The binder covers a mostly helical surface on the tape measure chaperone of an unclassified Demerecviridae phage, where a patch of aromatic side chains lies alongside charged and polar ones. It is a minibinder of 75 residues and meets this surface with its first two helices. Every structure and binding effect described here, however plausible, is computed rather than measured.

The target sequence is: MAKLNFAALVLDSKTVEFEFPAMEGFTVQITYTTAEKYAALRKECVTTKLDPHTGYPVESIDQEKWNSAFCKQTIAGWKGLTYNHLASMIILDESAIEDMDEEVDYSEEGAEMLLKHSKAFDAWVRERMSDLNNFR

The binder starts as: SLLQEKVSRLMRLTAELDDKGEFELKMVLMDMVFIGVYDIEAFRRLLEKAREKGYEELAEAIEELIEEYEREAAS

Computed backbone of the complex, before any changes:
């Protein structure tokens, strides 16, 4: 067998589907972030403003831009999310929902809202993506 | 591994930092984890900051991570 070239086998990213705990049928597609991709995304979110004490430029991360960009890079999709699942993760006006078993389609805006308003979801996503072994 | 378990706990705890107005602290912790620069003295400084702000659970997680790094470094 010819010896494989290790460098040619390296992936920039990998997406794996995980079932969310205690919500049978709800799966989330999470993308592992390499150090290079993390650093590139972070750089895209840097802003420069003047230090009010010294007058020199300082760099800071735009929080809203970072949260949106990180969400879009990390959450690639989901399946099987129902309004019942959603109501157990965030506070909803349930009187406006006719069928609590109806599925909520994935959207980037929806993923941003879920990360923003559900600490359980946010913590789980961060835990999943922090360990490369979860993506093997 | 025990180290990965401590990192995972730390990452779960960072989920609350935006609500506390601690976005810069969150980003420093994330940078150290995802860029992979594990400077134990930087973690000690973050531990002190967490203690000053009264973030007891976060401080405990950082302290446990420091201890695990020190254990792995000992021969």
């Amino acid at each position: 067998m010819a010896k494989l070239n290790f460098a040619a086998l390296v992936l920039d990213s990998k997406t794996v589907e995980f079932e969310f705990p205690a919500m049978e049928g709800f799966t989330v597609q999470i993308t592992y972030t390499t150090a290079e991709k993390y650093a590139a995304l972070r750089k895209e979110c840097v802003t420069t403003k003047l230090d009010p004490h010294t007058g020199y430029p300082v760099e800071s991360i735009d929080q809203e831009k970072w949260n949106s960009a990180f969400c879009k890079q990390t959450i690639a999709g989901w399946k099987g999310l129902t309004y019942n699942h959603l109501a157990s993760m965030i506070i909803l006006d349930e009187s406006a929902i006719e069928d609590m078993d109806e599925e909520v389609d994935y959207s980037e805006e929806g993923a941003e809202m879920l990360l923003k308003h559900s600490k359980a979801f946010d913590a789980w996503v961060r835990e999943r993506m922090s360990d490369l072994n979860n993506f093997r | 591994s025990l180290l990965q378990e401590k990192v995972s706990r730390l990452m779960r705890l960072t989920a609350e930092l935006d609500d506390k107005g601690e976005f810069e602290l969150k980003m420093v912790l994330m940078d150290m984890v995802f860029i992979g620069v594990y400077d134990i003295e930087a973690f000690r400084r973050l531990l002190e900051k967490a203690r000053e702000k009264g973030y007891e659970e976060l401080a405990e997680a950082i302290e446990e991570l420091i201890e695990e790094y020190e254990r792995e470094a000992a021969s």

Each round applies one or two swaps to the parent sequence, meaning the best design so far, and is judged against it. Swaps always refer to the binder, and target residues are identified as such.

Round 1 tries Arg12Ala + Met27Asp, and predicted affinity is far lower. In the parent sequence, Arg12 on helix 1 lies against target Ala123 and Glu127, while Met27 on helix 2 rests on target Trp66. The variant cannot be placed reliably on the target. A carboxylate is probably a poor partner for an indole face, but either swap could be responsible.

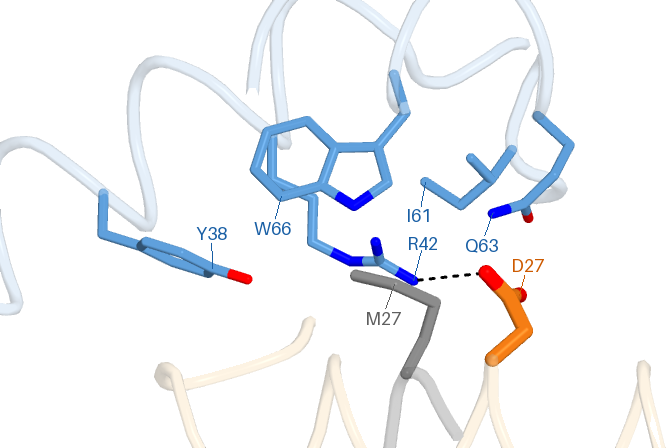
Met27Asp near target Ile61, Gln63 and Trp66, with the old side chain gray, the new one orange and target residues blue. Dashes in these pictures mark polar contacts in a single prediction; the text follows the consensus of the predictions, so the two can differ.

In round 2, Glu22Gln brings a large predicted loss. Glu22, on helix 2, has no stable target contact, yet replacing its acid with an amide leaves the binding mode uncertain. The contacts do not explain this.

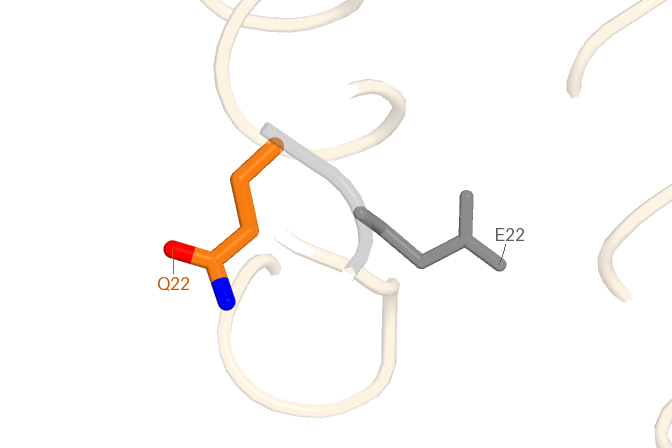
Glu22Gln overlaid on the parent pose, with no target residue near enough to draw.

Lys26Met, in round 3, is predicted to be strongly deleterious. Lys26 on helix 2 sits near the like charge of target Arg126, so a neutral replacement might seem attractive. No dependable complex emerges, however, and that one contact does not say why.

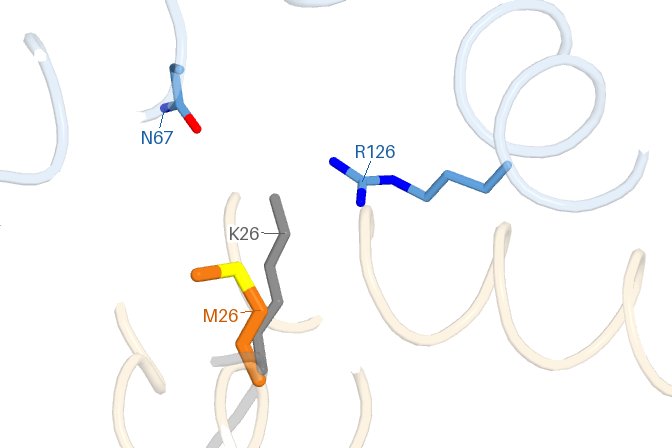
Lys26Met overlaid on the parent pose, beside target Asn67 and Arg126.

Round 4 tries Ile35Leu, and predicted affinity is far higher. Ile35 on helix 2 contacts only target Tyr38, whereas leucine also reaches target Ala35 and Ala39. Branching one carbon farther from the backbone probably fits these small side chains better. Elsewhere, Met11 gains target Glu127, Glu22 forms a salt bridge with target Lys119, Ala15 shifts from target Asp122 and Ala123 to that lysine, and Arg12 leaves target Ala123. The swap enters the parent sequence.

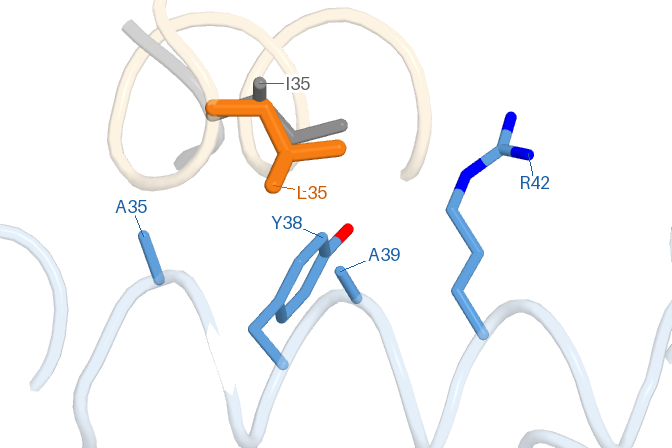
Ile35Leu among target Ala35, Tyr38, Ala39 and Arg42.

Met30Ile + Val33Asn, in round 5, is expected to hurt greatly. On helix 2, Met30 nestles against target Tyr38, Phe70 and Met129, and Val33 meets target Ser130. The variant has no trustworthy placement. Isoleucine may fit the aromatic patch less well than flexible methionine, or asparagine may be too polar for its site.

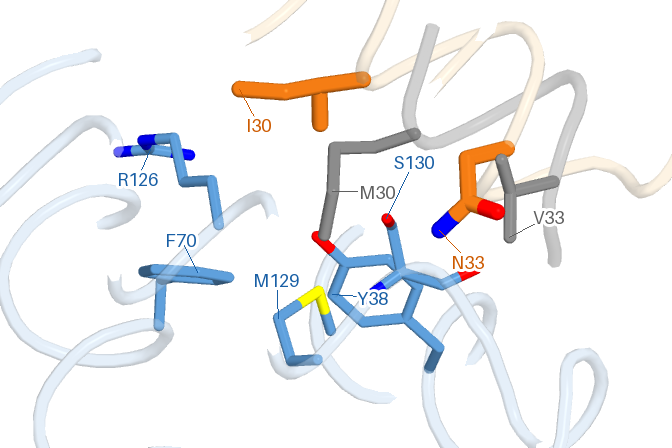
Met30Ile + Val33Asn with target Tyr38, Phe70, Met129 and Ser130.

Round 6 introduces Met11Pro + Val33His, for a large predicted loss. Met11 spans target Arg126, Glu127 and Ser130, sharing the serine with Val33; the new contacts cannot be assigned. Proline lacks a backbone amide hydrogen and may disrupt helix 1, although the bulkier histidine could also contribute.

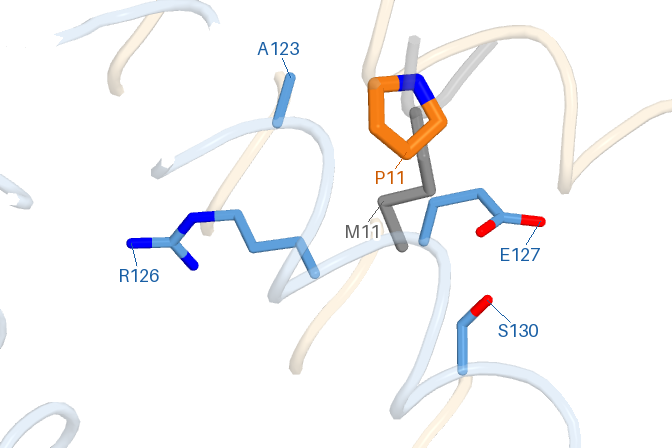
Met11Pro overlaid on the parent pose, near target Arg126, Glu127 and Ser130.

With Val7Ile in round 7, predicted affinity is much lower. Val7 on helix 1 only grazes target Ser130, yet one added methylene leaves the complex poorly defined. So marginal a contact does not account for the effect.

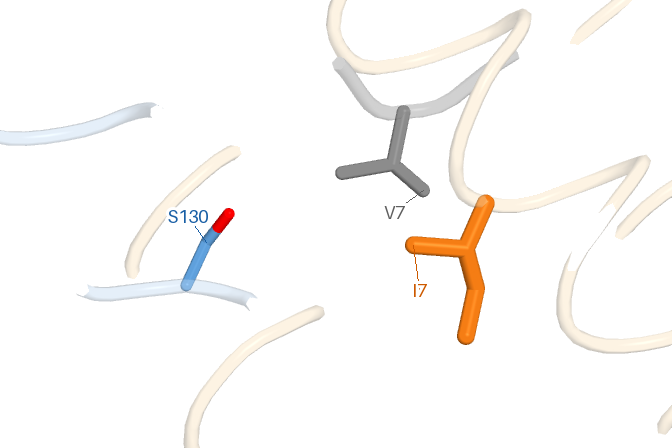
Val7Ile beside target Ser130.

In round 8, Glu22Tyr + Phe34Thr is predicted to be deleterious. Glu22 pairs with target Lys119 but lies near the like charge of target Asp122. Tyrosine leans on both, hydrogen bonding to the lysine backbone and to the aspartate. Ser8 also gains a hydrogen bond to target Glu127, and Asp19 a salt bridge to target Lys119. However, Phe34 on helix 2 covers target Tyr32, Thr33, Tyr38 and Met129, of which threonine keeps only Tyr38. The lost aromatic packing plausibly outweighs the polar additions.

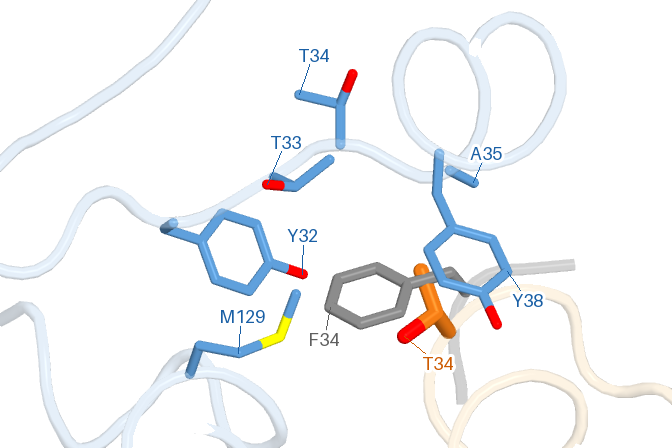
Phe34Thr with target Tyr32, Thr33, Tyr38 and Met129.

Asp19Gly + Met30Lys gives a large predicted loss in round 9. Asp19, early in helix 2, only brushes target Gln63 and Lys119, while Met30 occupies the hydrophobic patch around target Phe70. No reliable arrangement is found for the variant. Burying a lysine charge could be costly, and glycine could loosen the helix.

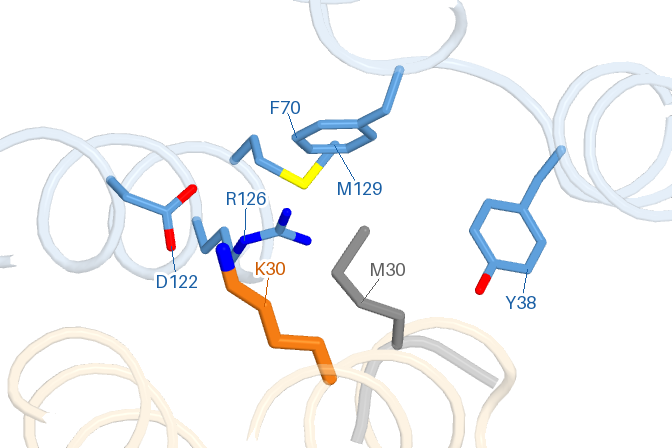
Met30Lys overlaid on the parent pose, among target Tyr38, Phe70 and Met129.

Round 10 makes the swap Phe34Tyr, which is expected to hurt severely. The parent ring sits among target Tyr32, Thr33, Tyr38 and Met129, and with a hydroxyl added the binder has no clear placement. The site may offer that group neither room nor a hydrogen bond partner.

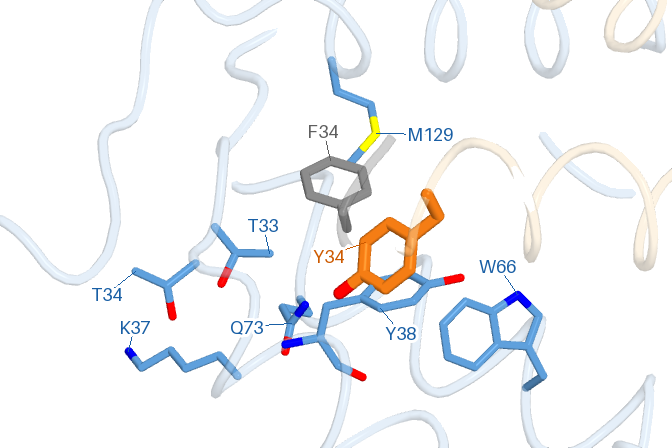
Phe34Tyr overlaid on the parent pose, near target Thr33, Tyr38 and Met129.

For Gln4Leu + Phe23Val in round 11, predicted affinity is lower. Gln4 on helix 1 rests against target Asp131, whereas leucine only skims it and target Ser130. Phe23 on helix 2 covers target Ile61, Gln63 and Trp66, but valine retains just the glutamine. Met30 also trades target Met129 for target Arg126, and Ser8 loses target Glu127. Reduced hydrophobic cover at position 23 is a likely, though unisolated, cause.

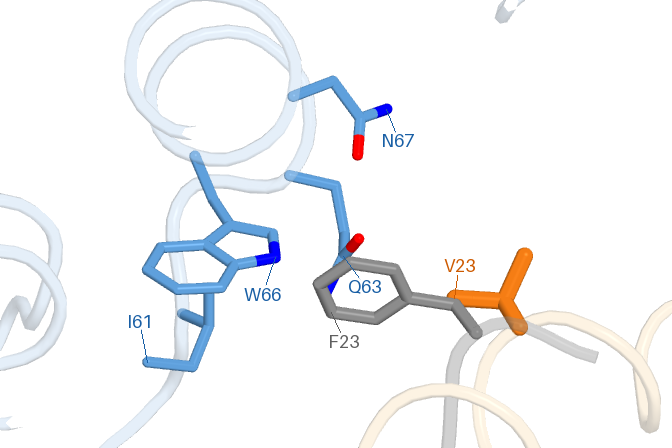
Phe23Val with target Ile61, Gln63, Trp66 and Asn67.

Val7Leu + Met11Thr, in round 12, is predicted to be highly deleterious. Val7 lies at the fringe of target Ser130, and Met11 stretches across target Arg126, Glu127 and Ser130. The variant's position is unresolved. Short, branched threonine may lack methionine's reach, but round 7 suggests that enlarging position 7 could suffice.

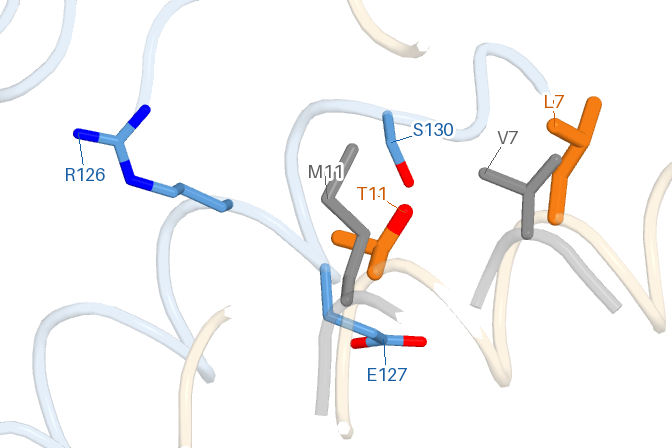
Val7Leu + Met11Thr overlaid on the parent pose, beside target Arg126, Glu127 and Ser130.

Round 13 tests Gln4Ser + Asp31Thr and yields a large predicted loss. Gln4 contacts target Asp131, while Asp31 on helix 2 hydrogen bonds to target Tyr38 and forms a salt bridge with target Arg42. Threonine cannot supply that charge, which may be why no convincing complex results, although the serine's share is unknown.

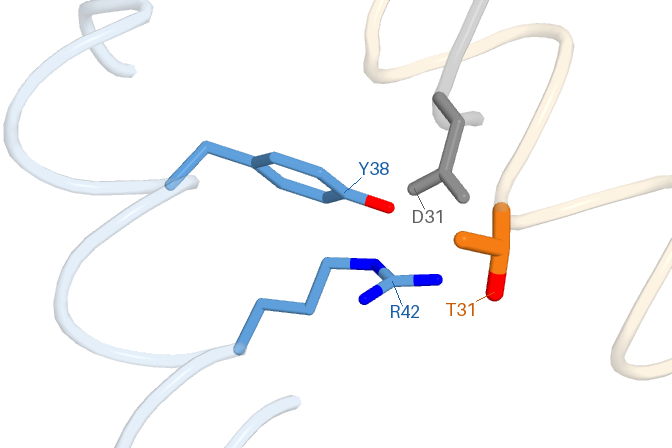
Asp31Thr overlaid on the parent pose, with target Tyr38 and Arg42.

In round 14, Leu35Ala makes predicted affinity far lower. Leu35 fits against target Ala35, Tyr38 and Ala39, and without it the binding mode is unclear. A methyl group presumably cannot span this surface. Together with the isoleucine comparison, this suggests that both length and shape matter.

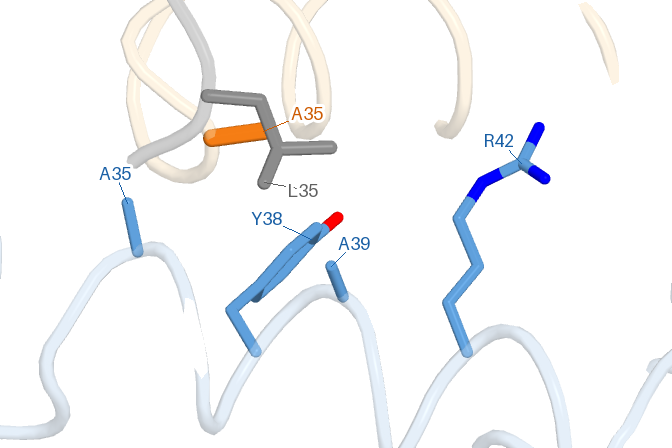
Leu35Ala facing target Ala35, Tyr38, Ala39 and Arg42.

Met27Asn, in round 15, is expected to hurt badly. Methionine's contact with target Trp66 gives way to a hydrogen bond with target Gln63. Ala15 moves back from target Lys119 to target Asp122 and Ala123, and Asp18 approaches the like charge of that aspartate. Met11 loses target Glu127, and Glu22 its salt bridge. The hydrogen bond appears to be poor compensation for uncovering the tryptophan.

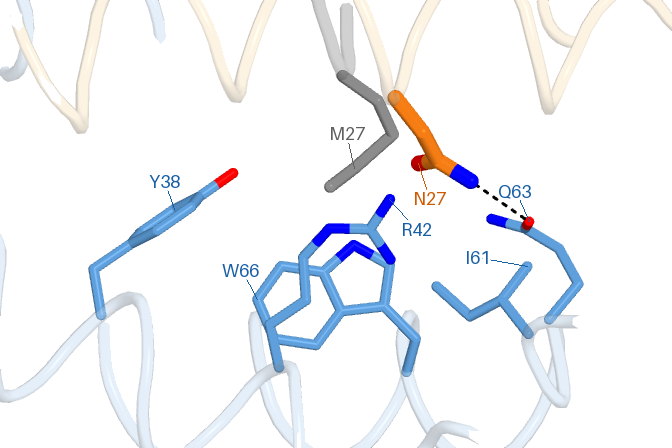
Met27Asn near target Ile61, Gln63 and Trp66.

Round 16 tests Glu22Gln + Lys26Met and yields a predicted gain. Gln22 gives up the salt bridge to target Lys119 but lies against that residue and hydrogen bonds to its backbone, with no like charge facing target Asp122. Lys26 pairs with that aspartate while pressing against positively charged target Arg126; methionine keeps the arginine contact without repulsion and adds target Ala123. Ser8 gains a hydrogen bond to target Glu127, Asp19 a salt bridge to target Lys119, and Phe34 contact with target Ser130.

Each swap alone is predicted to be strongly deleterious in the starting design. The positions are a helical turn apart, so removing both charges may avoid leaving either unpaired, but Leu35 is now present and could also explain the reversal. Both swaps enter the parent sequence.

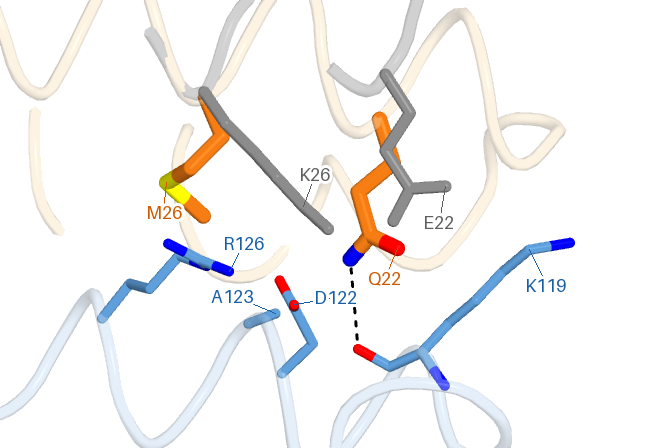
Glu22Gln + Lys26Met with target Lys119, Asp122, Ala123 and Arg126.

With Phe23Tyr + Asp31Glu in round 17, predicted affinity is much lower. Phe23 lies on target Ile61, Gln63 and Trp66, and Asp31 engages target Tyr38 and Arg42. Although both swaps are conservative, the variant cannot be positioned with certainty. An added hydroxyl or a longer acid may upset a close fit.

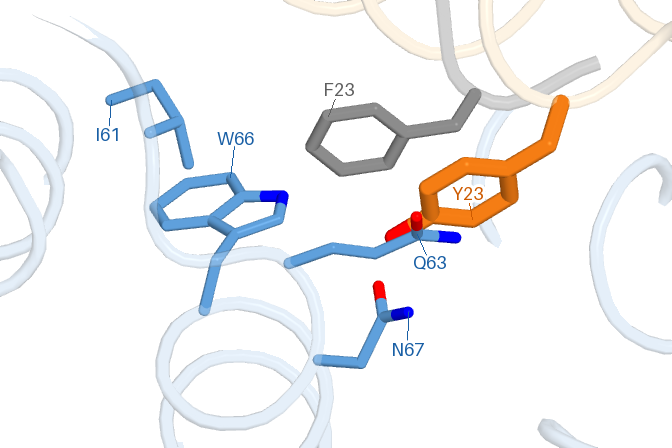
Phe23Tyr overlaid on the parent pose, beside target Ile61, Gln63 and Trp66.

In round 18, Asp31Ile is predicted to be strongly deleterious. Isoleucine can reproduce neither the hydrogen bond to target Tyr38 nor the salt bridge to target Arg42, and no credible complex is obtained. Made alone, this swap supports the inference that those polar contacts matter.

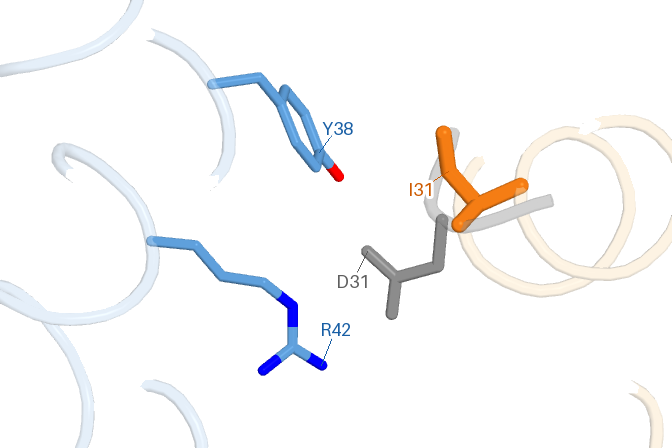
Asp31Ile overlaid on the parent pose, facing target Tyr38 and Arg42.

Leu17Tyr + Met30His brings a large predicted loss in round 19. Leu17, in the loop between helices 1 and 2, scarcely reaches target Lys119, while Met30 contacts target Tyr38, Phe70 and Met129. The new contacts are indeterminate. A rigid, polar imidazole may suit this patch poorly, though the loop swap cannot be excluded.

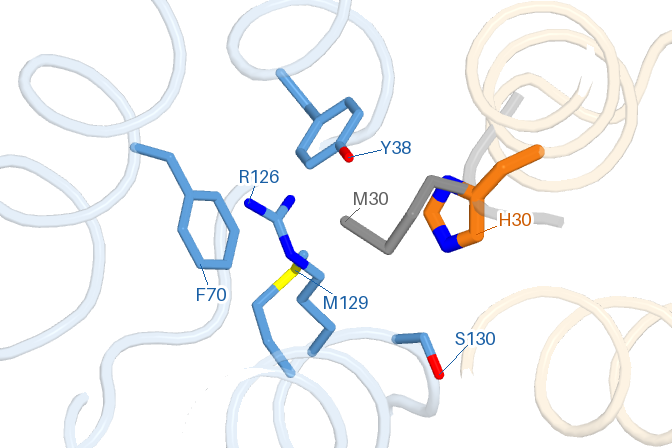
Met30His among target Tyr38, Phe70 and Met129.

The best design overall carries Glu22Gln + Lys26Met + Ile35Leu. Its predicted affinity is far higher than that of the starting design, and its interface is modelled with confidence.

Its sequence is: SLLQEKVSRLMRLTAELDDKGQFELMMVLMDMVFLGVYDIEAFRRLLEKAREKGYEELAEAIEELIEEYEREAAS

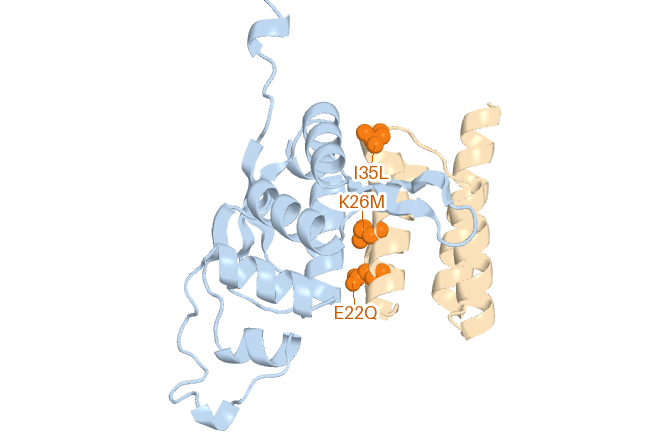
The whole final complex, with the target pale blue, the binder pale orange and the side chains that differ from the start as orange spheres.

The predictions favor a binder whose second helix lays nonpolar side chains over the target's aromatic patch: Phe23 and Met27 on target Trp66, Met30 and Phe34 around target Tyr38 and Met129, and Leu35 on target Tyr38 and Ala39. Beside them, they favor a short acid at position 31 to engage target Tyr38 and Arg42. Single swaps support the choices at positions 27, 31, 34 and 35, whereas the evidence for 23 and 30 comes only from pairs.

Along the target helix running from Lys119 to Ser130, neutral Gln22 and Met26 are favored when introduced together alongside Leu35. Helix 1 completes this side, with Ser8, Met11 and Arg12 gathered around target Glu127. The predictions argue against putting polar or smaller side chains on the hydrophobic patch, removing the acid at position 31, and assuming that a conservative swap is safe, even at a peripheral position such as Val7.